Researcher: The target is the tRNA-binding domain of Methanopyrus kandleri methionine--tRNA ligase: EFNRLDLRVGKIKEAERVEGSDRLIKLRIDIGDRTVTAVAGLYPTYEPEELVGRKVVVLANIQPKEMFGVRSEAMILAVGDEPALLTIDESKREVEPGERIR

The starting design is a 93-residue minibinder: SEREARIEALFARLQELADQLSEQFESGDPDPEEVERLEREMADVAKELIALGAGLLALAQMRHWAQWFGPQEGGYDFNDVADEVEAAYLAAQ

Modelled complex:
């Protein structure tokens, strides 16, 4: 079951609010072998500017969906409805985009 | 394998239902009976995916869609469907 999830480290390359949405941020995320688009309800808890360069946990094998002119092909993991992003503790080693979560 | 082919077909069906549900909400005048039918079918498909060992991915997919279909006018909230599926997943453990 867990092995069915394509969970990996992603590095946020771009972030911007989705026009017309109170909560959604559109993200471009480097997941090692490609860059994907994800949409997540992170605003206003996170401002787009603070997200760029952040390493996050990404589920990369969801079915893509387009809504409001934005295509989402991946999901970012967060905790709670006032979201807290999962992040990577790099105090012991640097982690690269695309590394698998285990 | 036949199991993997069935899983793939069920995810394709789940996607079809999500597309129809988004059409209802984007119309500005969702039909309550149709929304209920679609949500019930999505829950049933997800429960079949649970039985086939693909329930965790199905739930993640539904939670992702809930970011787009969340609370709507008229009291619709796709998170309620995802909560039902999560409860079914936990019960099957």
């Amino acid at each position: 079951e867990f092995n069915r999830l394509d969970l990996r480290v992603g590095k946020i390359k771009e972030a911007e609010r989705v026009e017309g949405s109170d909560r959604l941020i559109k993200l471009r995320i480097d997941i090692g072998d490609r860059t994907v688009t994800a949409v997540a309800g992170l605003y206003p808890t996170y401002e787009p500017e603070e997200l760029v360069g952040r390493k996050v946990v990404v589920l990369a094998n969801i079915q893509p969906k387009e809504m409001f002119g934005v295509r989402s092909e991946a999901m970012i993991l967060a905790v709670g409805d006032e979201p807290a992003l999962l992040t990577i503790d790099e105090s012991k080693r640097e982690v690269e985009p695309g590394e698998r979560i285990r | 394998s036949e199991r993997e082919a069935r899983i793939e077909a069920l995810f394709a069906r789940l996607q079809e239902l999500a597309d129809q549900l988004s059409e209802q909400f984007e119309s500005g005048d969702p039909d309550p009976e149709e929304v209920e039918r679609l949500e019930r079918e999505m829950a049933d498909v997800a429960k079949e995916l649970i039985a086939l060992g693909a329930g965790l991915l199905a739930l993640a997919q539904m939670r992702h869609w809930a970011q787009w279909f969340g609370p709507q006018e008229g009291g619709y909230d796709f998170n309620d469907v995802a909560d039902e599926v999560e409860a079914a997943y936990l019960a099957a453990q």

Where do they meet?

Modeller: Binder helix 3 lies against a largely hydrophobic patch that includes target Ile62, Met67 and Met75, while helix 1 supplies polar partners for target Lys65. Every structure and effect here comes from a computed model of the interface, not from measurement.

Researcher: The first step puts tyrosine in place of His64, a helix 3 residue touching target Ile62, Ser72 and Met75. What does that do to binding?

Modeller: Predicted binding is about unchanged, so the starting design remains the reference, the best so far. Tyrosine keeps histidine's packing and its hydrogen bond to target Ser72. It also reaches target Lys65 and Met67, but lost helix 1 bonds to that lysine may offset this.

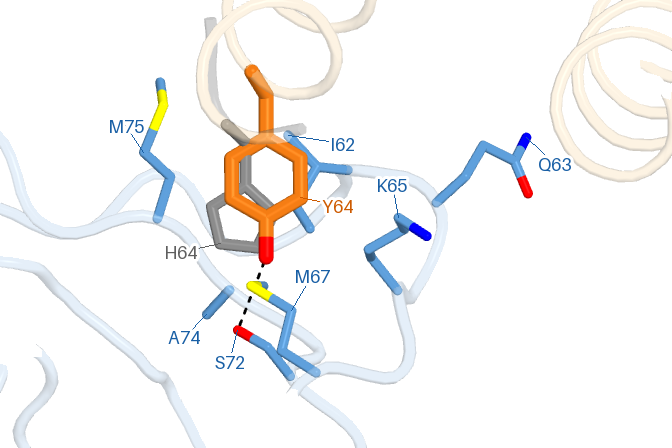
Tyrosine (orange) in place of His64 (gray), with target residues including Ile62, Ser72 and Met75 in blue. Dashes in these pictures mark polar contacts in a single prediction; some don't hold up in repeat predictions, and the text doesn't count them.

Researcher: Next come phenylalanine in place of Leu57, isoleucine in place of Trp68 and aspartate in place of Gly74. In helix 3, the leucine touches target Leu5 and Asn61, and the tryptophan target Val39, Lys65 through Met67, and Ser72. The loop glycine has no steady partner. Does this variant hold on as well?

Modeller: Yes, and far better in the prediction, so it becomes the reference. Binder Phe57 keeps leucine's partners and adds a backbone hydrogen bond to target Glu1, binder Ile68 rests on target Lys65 and Met67, and the aspartate makes no lasting contact. Isoleucine may fit more easily than bulky tryptophan, but this step cannot assign credit.

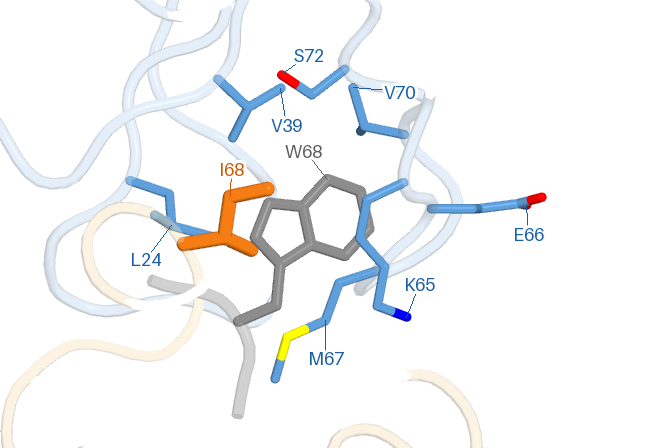
Isoleucine in place of Trp68, near target Val39, Lys65 and Met67.

Researcher: Binder Trp65, in helix 3, lies against target Lys65. With tyrosine in its place, is binding preserved, improved or reduced?

Modeller: Slightly improved, as modelled, and this becomes the reference. Tyrosine covers the same lysine, and binder His64 gains a hydrogen bond to the target Gln63 backbone. Perhaps the smaller ring lets its neighbours settle.

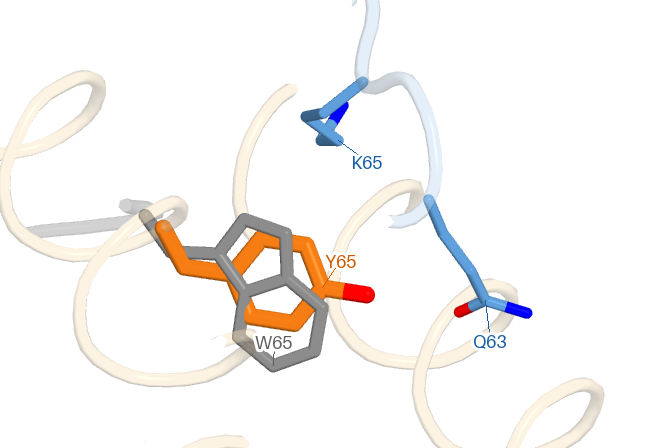
Tyrosine in place of Trp65, beside target Gln63 and Lys65.

Researcher: Does aspartate in place of Gly70, a loop residue grazing target Arg23, make binding tighter?

Modeller: No, it is predicted to be about as tight, and the reference stands. The aspartate forms a salt bridge with that arginine and touches target Leu24, but binder Gln67 loses a backbone hydrogen bond to target Gly41, possibly cancelling the gain.

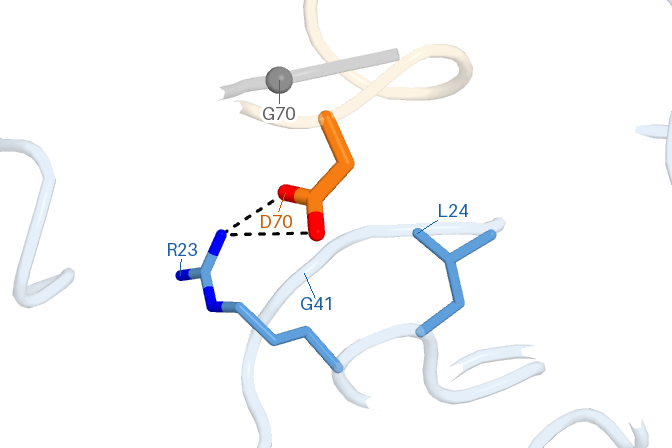
Aspartate in place of Gly70, with target Arg23, Leu24 and Gly41.

Researcher: In helix 1, Gln15 hydrogen-bonds to the target Pro64 backbone and Ala18 touches target Lys65. Explain what asparagine in place of Gln15 and serine in place of Ala18 do together.

Modeller: They leave computed binding about the same and are not kept. Serine hydrogen-bonds to the lysine while the shorter asparagine hardly reaches the proline, plausibly an even trade.

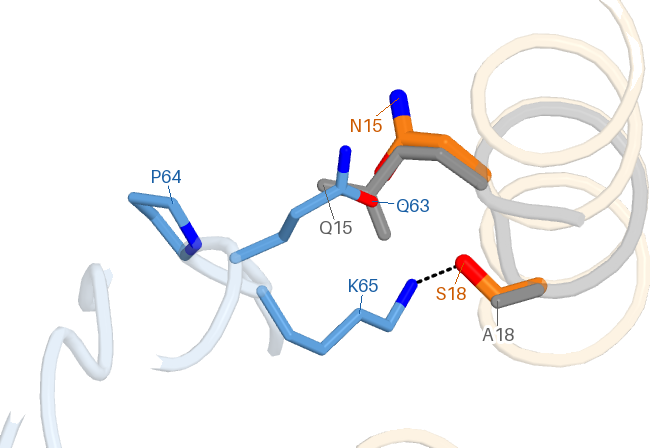
Serine in place of Ala18 and asparagine in place of Gln15, with target Gln63, Pro64 and Lys65.

Researcher: Now tyrosines go in place of Asp19, which pairs with target Lys65, Gly53, a loop residue without steady contacts, and Arg63, which touches target Met75. Does the binder still hold on as well?

Modeller: No, it is predicted to hold on far less well, and the mutations are dropped. No reliable bound arrangement emerges, so contacts cannot show which is responsible.

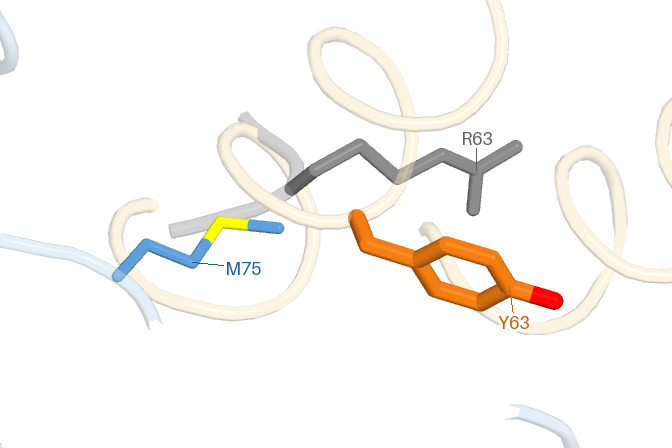
Tyrosine in place of Arg63, with target Met75.

Researcher: Binder Phe25 skims target Met67, and binder Phe57 covers target Asn3, Arg4 and Leu5. With leucine in place of each, is binding preserved, improved or reduced?

Modeller: Preserved, by prediction, with no change of reference. Binder Leu25 meets target Met67 and binder Leu57 meets target Asn61, suggesting that neither ring is essential.

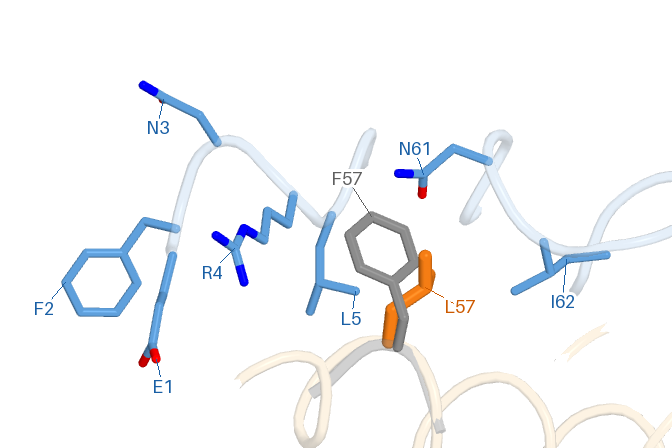
Leucine in place of Phe57, near target Glu1 through Leu5 and Asn61.

Researcher: Binder Glu26, in helix 1, touches target Met67 and Phe68 and hydrogen-bonds to the latter's backbone. Does tyrosine in its place bind more tightly?

Modeller: No, less tightly in the model, so glutamate stays. Tyrosine keeps the packing but loses the hydrogen bond, which probably helps anchor this end of the helix.

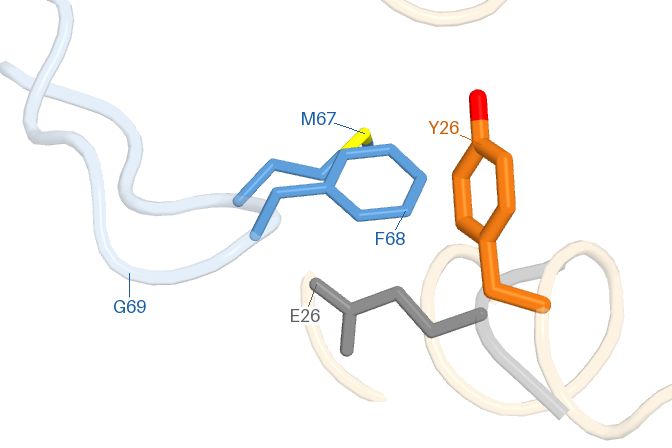
Tyrosine in place of Glu26, with target Met67, Phe68 and Gly69.

Researcher: What does leucine in place of Phe57 do alone, given the ring's contacts with target Asn3 through Leu5?

Modeller: It leaves expected binding about unchanged and is not adopted. Leucine settles on target Phe2 instead, so this stretch seems to allow several packing arrangements.

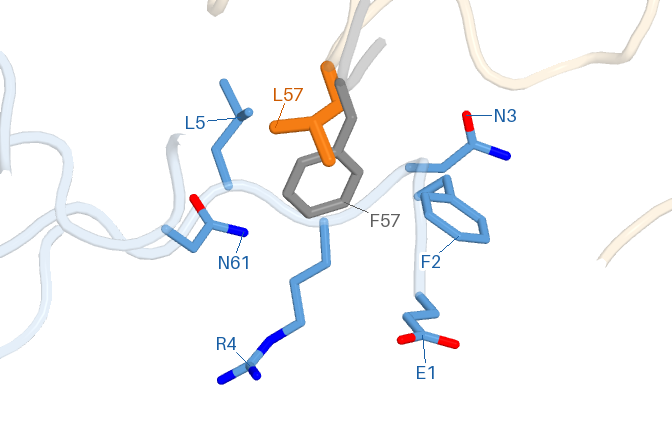
Leucine in place of Phe57, with target Phe2, Leu5 and Asn61.

Researcher: Binder Ile7, early in helix 1, has no stable target contact. With phenylalanine in its place, does the binder hold on as well?

Modeller: Yes, about as well in the prediction, and the reference stays. The ring reaches target Phe2, but this peripheral contact apparently adds little.

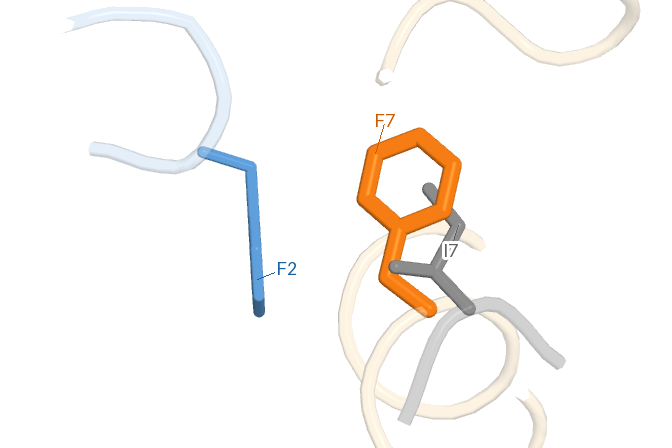
Phenylalanine in place of Ile7, beside target Phe2.

Researcher: Next are tyrosines in place of Ser22, which hydrogen-bonds to target Lys65 and touches target Met67, and Phe57, which covers target Asn3 through Leu5. Is binding preserved, improved or reduced?

Modeller: Predicted binding is greatly reduced, and both are discarded. The binder cannot be placed with confidence. Crowding at the small serine's position is plausible, but neither mutation is isolated.

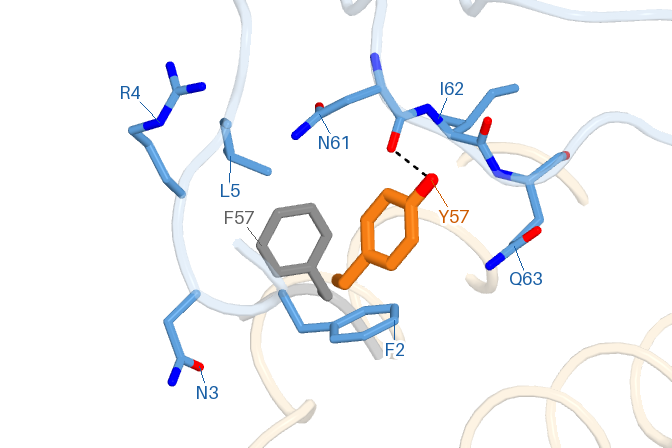
Tyrosine in place of Phe57, near target Phe2 through Leu5.

Researcher: Binder His64 now touches target Ile62, Pro64, Ser72 and Met75, hydrogen-bonding to that serine and the target Gln63 backbone. Does glutamine in its place bind more tightly than the reference?

Modeller: No, far less tightly, as computed, so histidine stays. Glutamine keeps the serine hydrogen bond but loses the backbone one, along with packing on the proline and serine. Since tyrosine is tolerated in the starting design, a flat ring probably matters here.

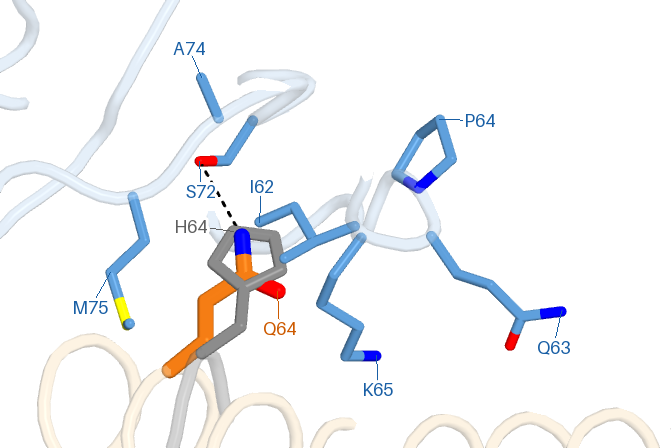
Glutamine in place of His64, among target Ile62, Gln63, Pro64, Ser72 and Met75.

Researcher: Take leucine in place of Phe57, tyrosine in place of Gln61 and phenylalanine in place of Ile68. The old helix 3 residues chiefly touch the target's Asn3 through Leu5, its Gln63, and its Lys65, Met67 and Ser72, respectively. What does this do?

Modeller: It impairs predicted binding and is set aside. Leucine touches target Leu5, tyrosine retains a hydrogen bond to the target Gln63 backbone, and phenylalanine adds target Val70. Leucine alone is neutral, so bulk at binder position 61 or 68 is the likelier cause.

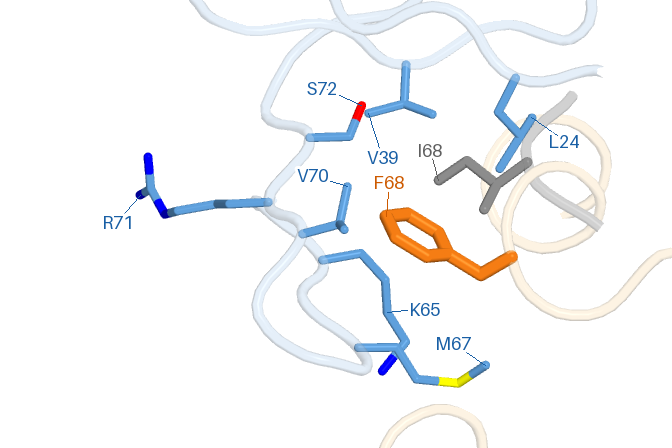
Phenylalanine in place of Ile68, with target Lys65, Met67, Val70 and Ser72.

Researcher: Binder Asp19 forms a salt bridge with target Lys65, and binder Tyr65 lies against it. With glutamine in place of Asp19 and aspartate in place of Tyr65, does the binder hold on as well?

Modeller: No, the modelled hold is far weaker, and neither is kept. The new aspartate pairs with the lysine, but glutamine has no steady contact, and binder Ala18 and Ser22 lose contacts with that lysine. A relocated charge apparently cannot replace the surrounding network.

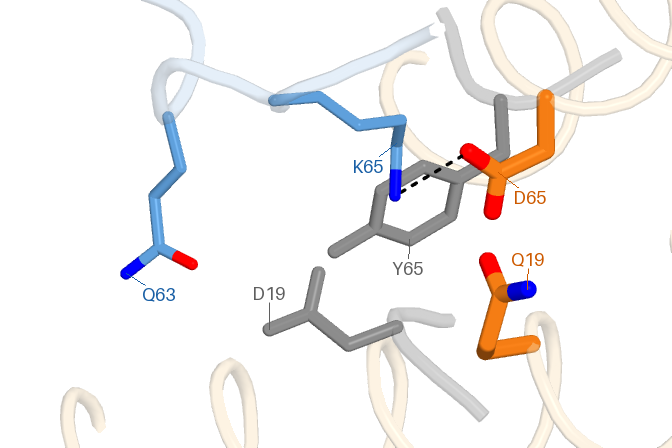
Aspartate in place of Tyr65 and glutamine in place of Asp19, with target Gln63 and Lys65.

Researcher: Consider aspartate in place of Ala18, which touches target Lys65, with phenylalanine in place of Arg63, which touches target Met75. Is binding preserved, improved or reduced?

Modeller: Improved, by prediction, making this the reference. Binder Asp18 takes over the lysine salt bridge from binder Asp19, and phenylalanine gives the methionine a hydrophobic partner. Either or both could explain the gain.

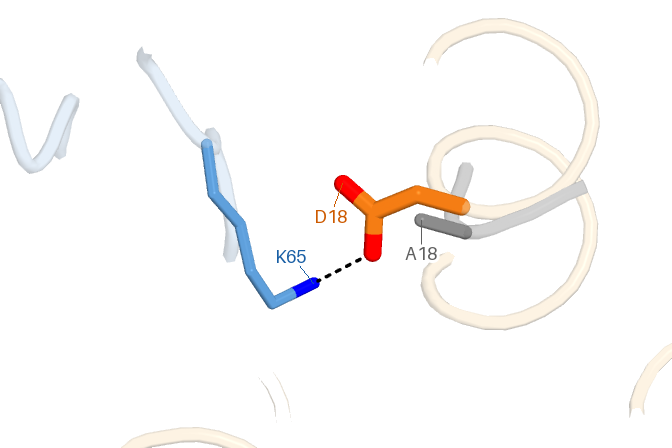
Aspartate in place of Ala18, beside target Lys65.

Researcher: In this reference, binder Phe57 spans target Phe2 through Leu5. Does leucine in its place bind more tightly?

Modeller: No, about as tightly in the model, so phenylalanine stays. Leucine touches target Phe2 and Asn61, again suggesting an accommodating surface.

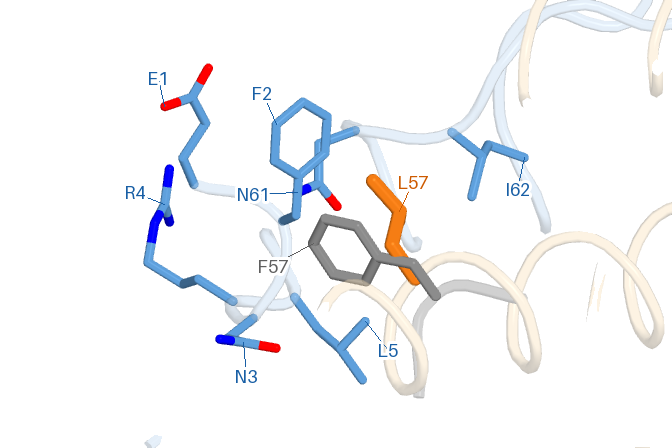
Leucine in place of Phe57, near target Phe2, Leu5 and Asn61.

Researcher: Which design is best overall?

Modeller: The one carrying Asp18, Phe57, Phe63, Tyr65, Ile68 and Asp74. Its interface is confidently modelled, and it is predicted to bind far better than the start: SEREARIEALFARLQELDDQLSEQFESGDPDPEEVERLEREMADVAKELIALGAGLFALAQMFHYAQIFGPQEDGYDFNDVADEVEAAYLAAQ

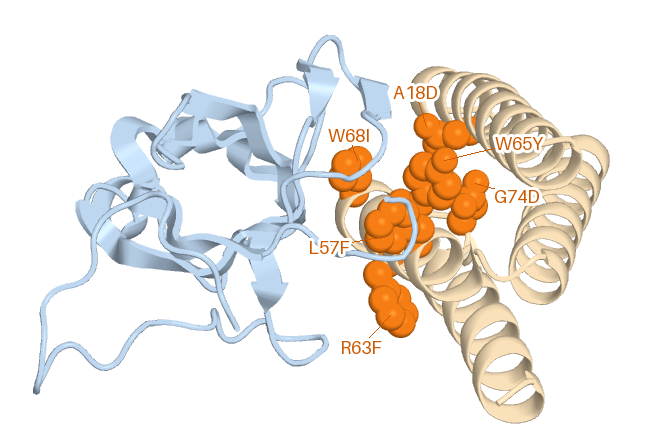
The final complex, with the target pale blue, the binder pale orange and changed side chains as orange spheres.

Researcher: What does this target want from a binder?

Modeller: The predictions favor a hydrogen-bonding ring at binder position 64, set among target Ile62, Ser72 and Met75. They favor surrounding target Lys65 with a helix 1 aspartate, a small polar residue at 22 and tyrosine at 65, and keeping binder Glu26 for the target Phe68 backbone. Binder Ile68 and Phe63 appear to suit target Met67 and Met75, respectively, though neither is tested alone. Binder position 57 accepts leucine or phenylalanine.

They argue against glutamine at binder position 64 and tyrosine at 26. Less certainly, because these come in combinations, they disfavor large aromatics at 19, 22, 61 and 68, and aspartate at 65. Extra contacts from positions 7 and 70 bring no clear predicted gain.